# Editing a minibinder against phosphinothricin acetyltransferase

The target was a phosphinothricin acetyltransferase from Mahella, possibly a single domain of the protein.

Target sequence: MGIVVRNAVVGDLEDINRIYRYAVLHTTSSFDIEPPSMDDRYRWFLSHNNRYPVLVATYNKDVIGWGSLSQFAARPGYRFTVEDSIYIDPEYQRIGAGTLILQHLVGSAKRFKYHNIIAVIAGDNEASIKLHRKMGFQTAGCIREAGYKFDRWLDVIYMQYIIGGDDGDR

The starting binder was a helical protein of 80 residues: RSLFKFLKEKFDIFMKAFGIDESEQEEFKEQFESQIRDLLEEAEKGKDPEDSKEAYKQMMEIFEKYMEAFKEMAKRRRKR

A model of the two together, with the target as the first chain:
């Protein structure tokens, strides 16, 4: 019980951006090529609210990861579908922070009565795929070679969690 | 007199006090007002008297989030 997940506050944004910057520069977990500025980060944070939360995970008071829910697509028919994003400080990857963040994001989505949570994951990101599968997400599709980063083409995997479990609906 | 009208007036004053650039002010104002309108619409759908109290608290939380962000942005821009 050393990891605490809570809503992000403005003071967390430097750590959020530090973690995201690493993902942009060194991994395929983000398809951004240029890391956002702190001004970009403040504007991004201000666009979120209770229905589209930003969460941080802390360990010994340090921010070690973050996650968010965002709009999946602009058209009104998608209003009950959200996308999750999760980023973990590479030094803290094996202590369960991602699971805790995703658990809290799923809880938030249920509280706000969303129907579907989508994860959009680079095909070589086995850790994120395993995390989402462990949490009950199922693969919804693969768009081959939709991403390009580090001088190579990347598949994009869509995974989903349907809230309320309409398993048997015929 | 509504809390929303009061906060809109204070929002403009504080943006200027924190030195938020004029090109950004309209964008932040529109965003803030939209979030408050969405909040109030949800509260009216609930029809529970406690929803009004919760909406009031959430309006203040949104306002304070912007003020804290503006303060931090101003501090960072002055250090450049």
């Amino acid at each position: 019980m050393g990891i605490v997940v809570r809503n992000a506050v403005v003071g967390d944004l430097e750590d959020i951006n530090r973690i995201y910057r690493y993902a942009v520069l060194h991994t395929t977990s983000s398809f951004d090529i240029e890391p956002p500025s702190m001004d970009d980060r403040y504007r991004w944070f201000l666009s979120h609210n209770n229905r589209y939360p930003v969460l941080v995970a802390t360990y010994n008071k340090d921010v070690i990861g973050w996650g968010s829910l965002s709009q999946f697509a602009a058209r009104p028919g998608y209003r009950f579908t959200v996308e999750d994003s999760i980023y973990i400080d590479p030094e803290y990857q094996r202590i369960g922070a991602g699971t805790l963040i995703l658990q809290h994001l799923v809880g938030s989505a249920k509280r706000f009565k969303y129907h579907n949570i989508i994860a959009v994951i680079a095909g070589d990101n086995e850790a994120s795929i395993k995390l989402h599968r462990k949490m009950g997400f199922q693969t919804a599709g693969c768009i081959r070679e939709a991403g390009y980063k580090f001088d190579r083409w990347l598949d994009v995997i869509y995974m989903q969690y349907i809230i309320g479990g309409d398993d048997g609906d015929r | 007199r509504s809390l929303f009208k009061f906060l809109k007036e204070k929002f403009d004053i504080f943006m200027k006090a924190f030195g938020i650039d004029e090109s950004e002010q309209e964008e932040f104002k529109e965003q803030f007002e939209s979030q408050i309108r969405d909040l109030l619409e949800e509260a009216e759908k609930g029809k529970d008297p406690e929803d009004s109290k919760e909406a009031y608290k959430q309006m203040m939380e949104i306002f304070e989030k912007y003020m804290e962000a503006f303060k931090e942005m101003a501090k960072r821009r002055r250090k450049r």

The target's site comprised the helical residues V10, E14, M38, D39, Y42, R43, F45, L46 and S47, followed by a loop from H48 to R51. The binder faced it with helices 2 and 3.

All structures and outcomes here were computed, not measured, and real binding may differ. Each mutant was built on and compared with the reference, meaning the best design so far. Edits always refer to binder residues.

## A69G + R77L

Given A69G + R77L, the mutant was expected to bind far more weakly than the reference. On helix 3, A69 had rested against target V10 and L46, and R77 had formed a salt bridge with target D39. The mutant could not be placed reliably on the target. Glycine removes a methyl group and destabilizes helices, while leucine cannot pair with an acid, so either edit could have been responsible.

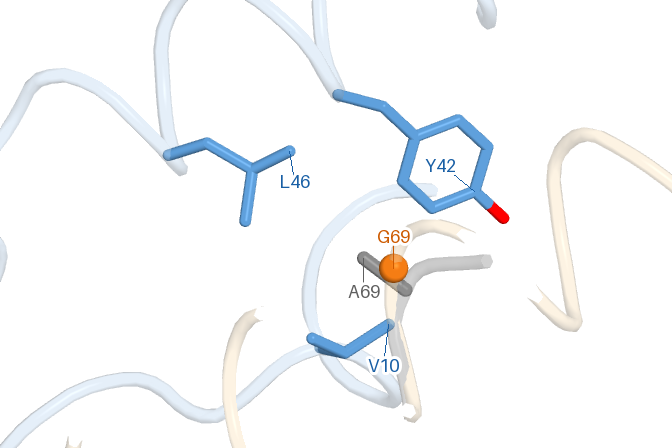
A69G near target V10, Y42 and L46, with the old side chain gray, the new one orange and the target's residues blue. These views use one predicted model apiece and draw its polar contacts as dashes; the description keeps to bonds found in a majority of the models.

## E24Q + R76F + R80K

With E24Q + R76F + R80K, binding would probably have been compromised. On helix 2, position 24 traded its salt bridge with target R43 for packing against target D39. On helix 3, F76 still touched target M38 but lacked arginine's contact with target Y42 and salt bridge to target E14. Loop position 80 stayed unengaged. A new hydrogen bond from binder Q31 to the target's R43 backbone apparently could not offset the lost charge pairs.

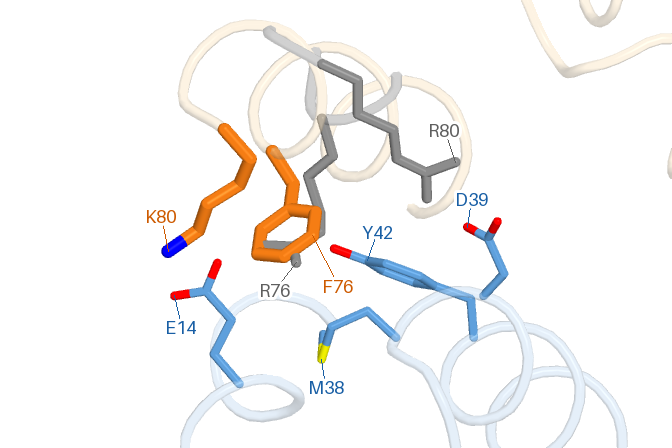
R76F and R80K with target E14, M38, D39 and Y42.

## Q31E + K65M + E72Q

When Q31E + K65M + E72Q was applied, predicted binding dropped sharply. Helix 2's Q31 had grazed target L46 and S47. On helix 3, E72 had lain against target V10 and Y42, while K65 had packed against target F45 and L46 and hydrogen-bonded to the H48 backbone. No dependable binding geometry emerged. Methionine cannot replace lysine's hydrogen bond, and a new charge beside a leucine may also have been costly.

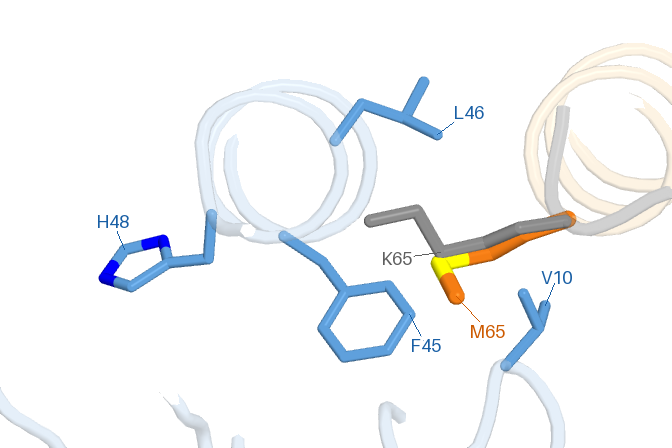
K65M among target V10, F45, L46 and H48.

## E24I + E72L

The affinity of the E24I + E72L mutant probably sank below that of the reference. L72 preserved the packing against target V10 and Y42. I24 touched target R43 but could not form a salt bridge, and binder E42 also lost its bridge to target R51. These missing charge pairs were the likelier explanation.

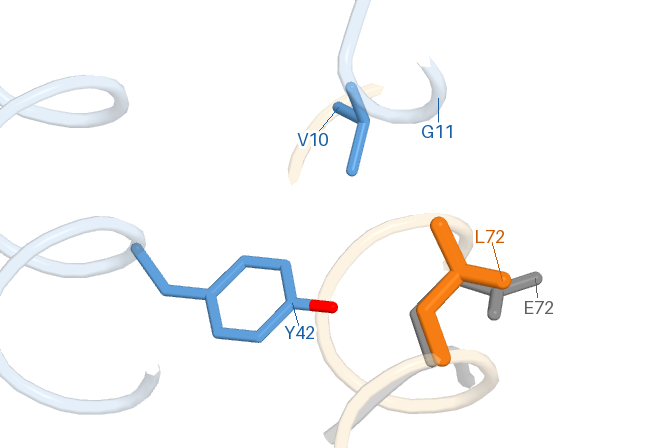
E72L beside target V10, G11 and Y42.

## E24S + K65H

In this binder, E24S + K65H reduced predicted binding. S24 hydrogen-bonded to target D39 instead of pairing with target R43. H65 kept contact with target L46 but not F45 or the H48 backbone, perhaps because histidine lacks lysine's reach. Helix 2 gained contacts around target Y42 and R43, but the binder lost others with target V10, M38 and R51.

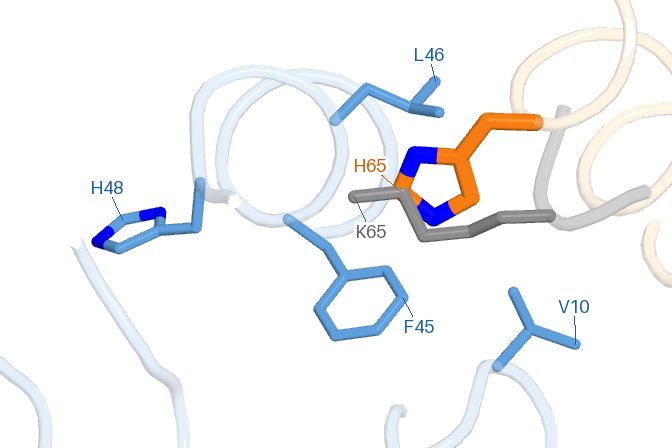
K65H with target V10, F45, L46 and H48.

## F28A + F70N

Given F28A + F70N, the mutant was expected to fall far short of the reference. Helix 2's F28 had covered target R43 and L46, whereas helix 3's F70 had only brushed L46. The mutant's position on the target was uncertain. Removing both rings plausibly stripped away nonpolar surface and may have loosened the binder's own core.

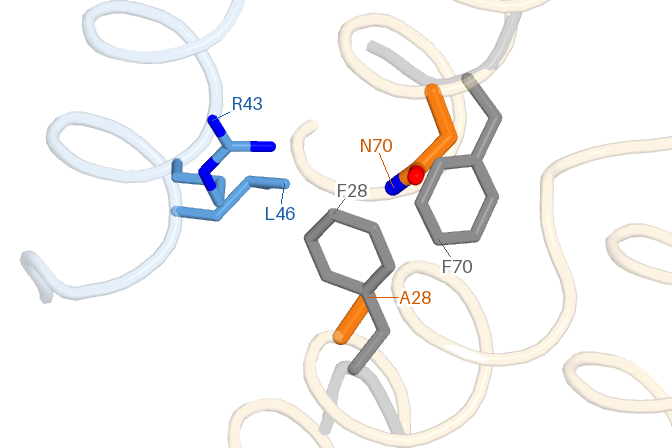
F28A and F70N, overlaid on the reference's pose, near target R43 and L46.

## E24Y + E42A + Y66I

With E24Y + E42A + Y66I, binding would probably have been severely compromised. The two helix 2 glutamates had paired with target R43 and R51, and helix 3's Y66 had leaned on target L46. No convincing complex was obtained. Neither tyrosine nor alanine can balance an arginine's charge, although the smaller, branched isoleucine may also have fitted poorly.

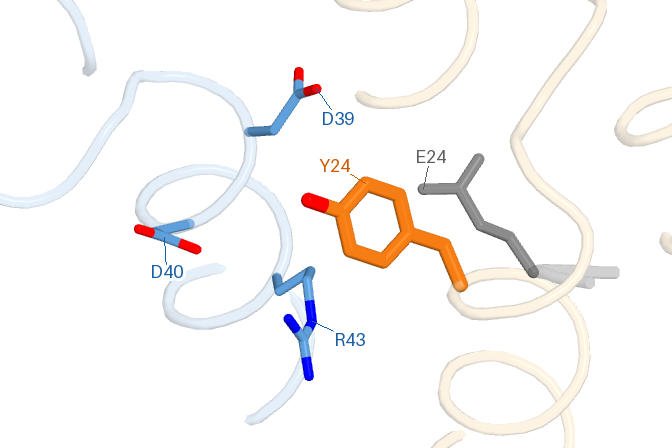
E24Y near target D39, D40 and R43.

## Q35N + F70Y

When Q35N + F70Y was applied, predicted binding went down. Helix 2's Q35 had hydrogen-bonded to the backbone of target L46, a residue that F70 just reached. The mutant's placement was too uncertain for contacts to be read. Asparagine may have been too short for that bond, or tyrosine's hydroxyl may have been awkward in nonpolar surroundings.

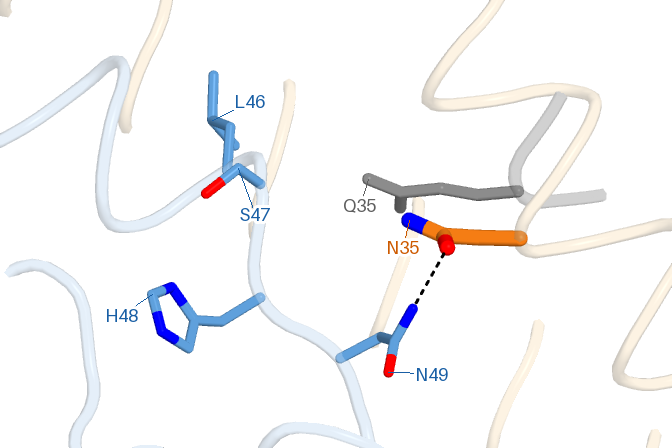
Q35N alongside target L46, S47, H48 and N49.

## K5D + Y66F

The affinity of the K5D + Y66F mutant probably rose above that of the reference. Position 5, on helix 1, made no lasting target contact in either form. F66 packed against target L46 as tyrosine had, and binder Q35 gained a hydrogen bond to the target's H48 backbone and contact with N49. Dropping the hydroxyl may have suited the nonpolar leucine, though an indirect effect of K5D remained possible. This mutant became the reference.

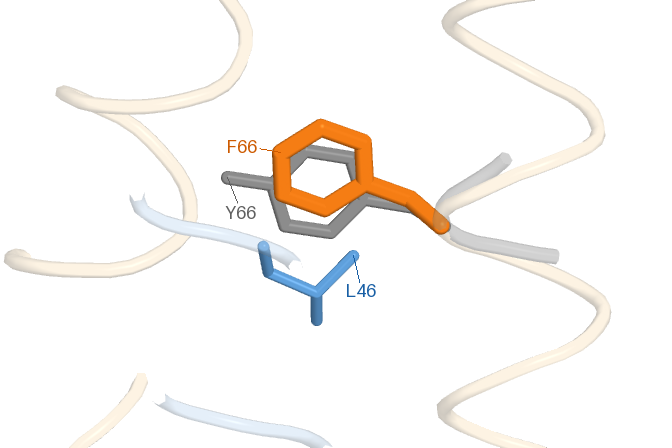
Y66F next to target L46.

## Q35T + D38S

In this binder, Q35T + D38S greatly reduced predicted binding. Q35 had been hydrogen-bonding to the target backbone at L46 and H48 and touching N49, which D38, a turn further along helix 2, scarcely reached. The mutant found no reliable placement. Like asparagine earlier, threonine may have been too short, and both new residues favor helices only weakly.

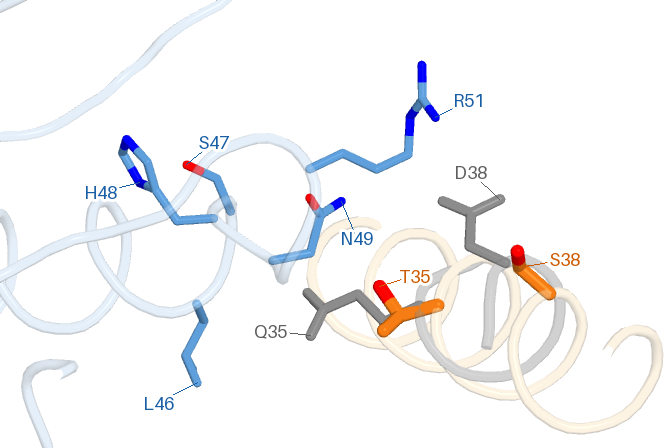
Q35T and D38S, overlaid on the reference's pose, with target L46 through N49 and R51.

## F28W + A69S

Given F28W + A69S, the mutant was expected to bind much less well than the reference. Both original residues had contacted target L46, with F28 also touching target R43. The modelled complex was too doubtful to interpret. Tryptophan may have crowded this patch, or serine may have brought an unsatisfied hydroxyl into it.

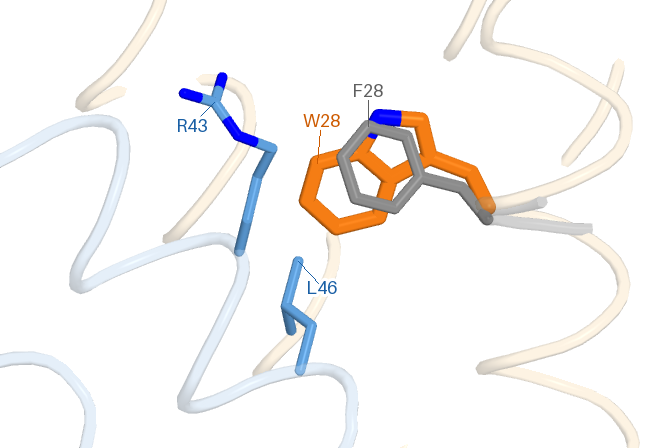
F28W, overlaid on the reference's pose, beside target R43 and L46.

## I13A + Q58E

With I13A + Q58E, binding would probably have been improved. Position 13, on helix 1, remained outside the interface. Helix 3's Q58 had hardly touched target N50, but E58 packed against it, hydrogen-bonded to it and formed a salt bridge with target R51. Binder E72 gained contact with target V10, while Q35 lost its contacts with target H48 and N49. An acid facing the loop's arginine was the likeliest benefit. Both edits were carried forward.

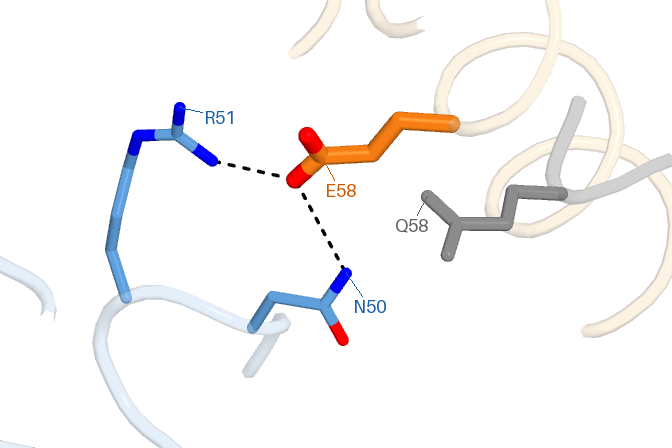
Q58E facing target N50 and R51.

## F28I + F66H

When F28I + F66H was applied, predicted binding fell steeply. I28 no longer held either target R43 or L46. H66 still met L46, but with a more polar ring. New contacts with target R43, F45 and S47 evidently did not compensate, which suggested that the aromatic cover over L46 was hard to replace.

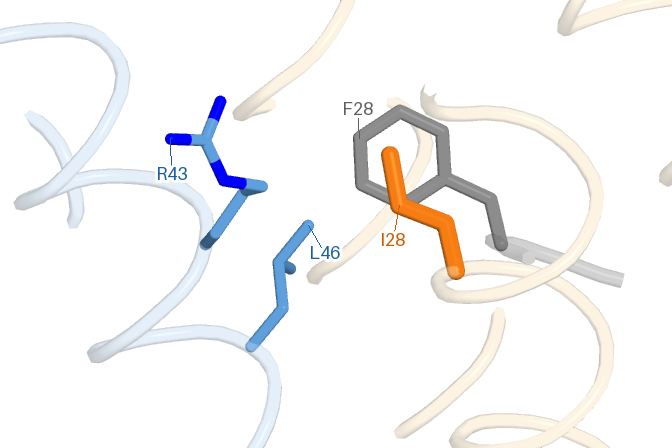
F28I with target R43 and L46.

## Q31M + S34K + D38M

The affinity of the Q31M + S34K + D38M mutant probably exceeded that of the reference. All three edits lay on helix 2. M31 extended glutamine's packing against target L46 to include S47. The binder's new M38 reached target R51, where aspartate had made no stable contact, and position 34 stayed uninvolved. Binder E27 gained a salt bridge with target R43, although E58 stopped packing against target N50. The flexible methionines plausibly buried more surface, but no edit was tested alone. This mutant became the reference.

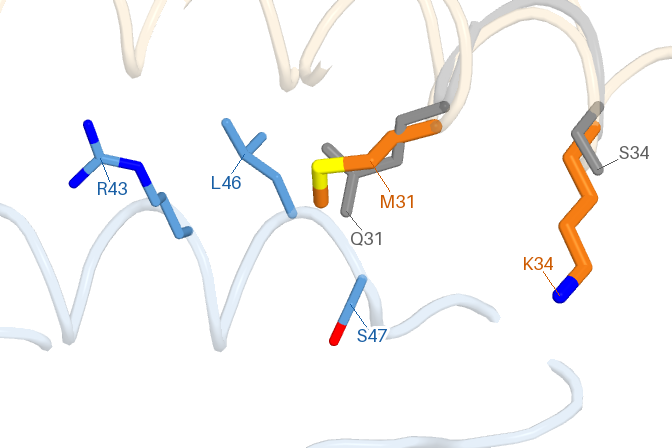
Q31M and S34K with target R43, L46 and S47.

## K10E + E72M

In this binder, K10E + E72M left predicted binding essentially unchanged. Binder position 10, on helix 1, did not engage the target with either charge. M72 lay against target V10 and Y42 just as glutamate had, suggesting that this contact depended on the side chain's carbon atoms more than its charge. The reference was retained.

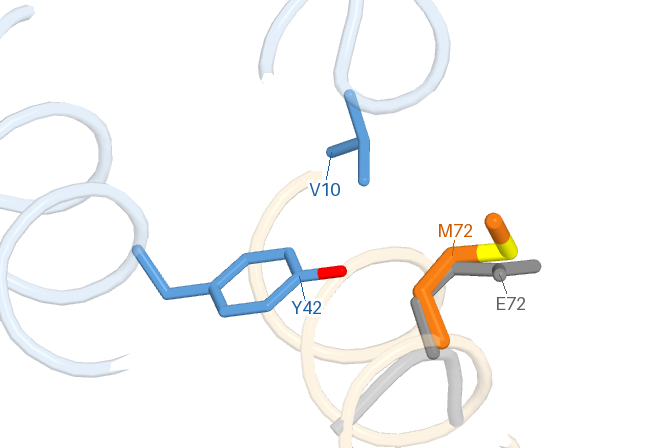
E72M against target V10 and Y42.

## K45E + E72M

Given K45E + E72M, the mutant was expected to bind about as well as the reference. Binder position 45, on helix 2, made no consistent target contact before or after. M72 again preserved the packing against target V10 and Y42, supporting the view that charge was dispensable there. Neither edit was kept.

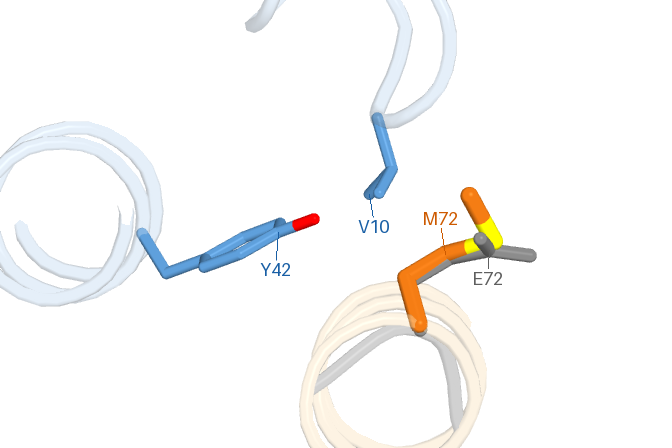
E72M between target V10 and Y42.

## R76Q + R77W

With R76Q + R77W, binding would probably have been weakened. Q76 replaced the salt bridge to target E14 with a hydrogen bond and lost the packing against target M38 and Y42. W77 only skimmed target D39, arginine's former salt-bridge partner. Binder R80 took over that pairing, and R77's repulsion with target R43 was gone, but apparently these gains were too small.

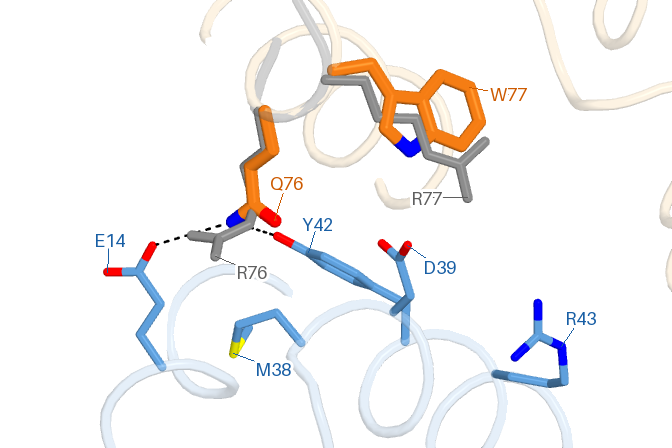
R76Q and R77W with target E14, M38, D39, Y42 and R43.

## What the predictions favored

The best design carried K5D + I13A + Q31M + S34K + D38M + Q58E + Y66F. It was predicted to bind far better than the starting binder, with a confidently modelled interface.

Final sequence: RSLFDFLKEKFDAFMKAFGIDESEQEEFKEMFEKQIRMLLEEAEKGKDPEDSKEAYKEMMEIFEKFMEAFKEMAKRRRKR

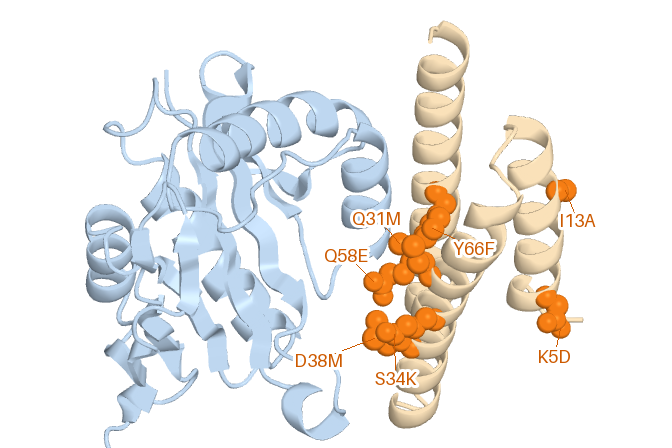
The final complex, with the target pale blue, the binder pale orange and side chains that differ from the start shown as orange spheres.

The predictions favored a nonpolar center around target L46, supplied by binder F28, M31, F66 and A69. Binder Q35 and K65 added side chains long enough to hydrogen-bond to the target's backbone. Target Y42 was covered by binder M73 and position 72, where glutamate and methionine served about equally.

Around this center, they favored complementary charges: binder E24 and E27 for target R43, binder E42 and E58 for target R51, and binder R76 and R77 for target E14 and D39. A methionine at binder position 38 added packing against target R51.

Because edits came in groups, the cautions for individual positions remained inferences. The predictions argued against resizing binder F28, putting glycine or serine at 69, placing isoleucine or histidine at 66, shortening Q35, replacing K65, and neutralizing the charges that paired with the target.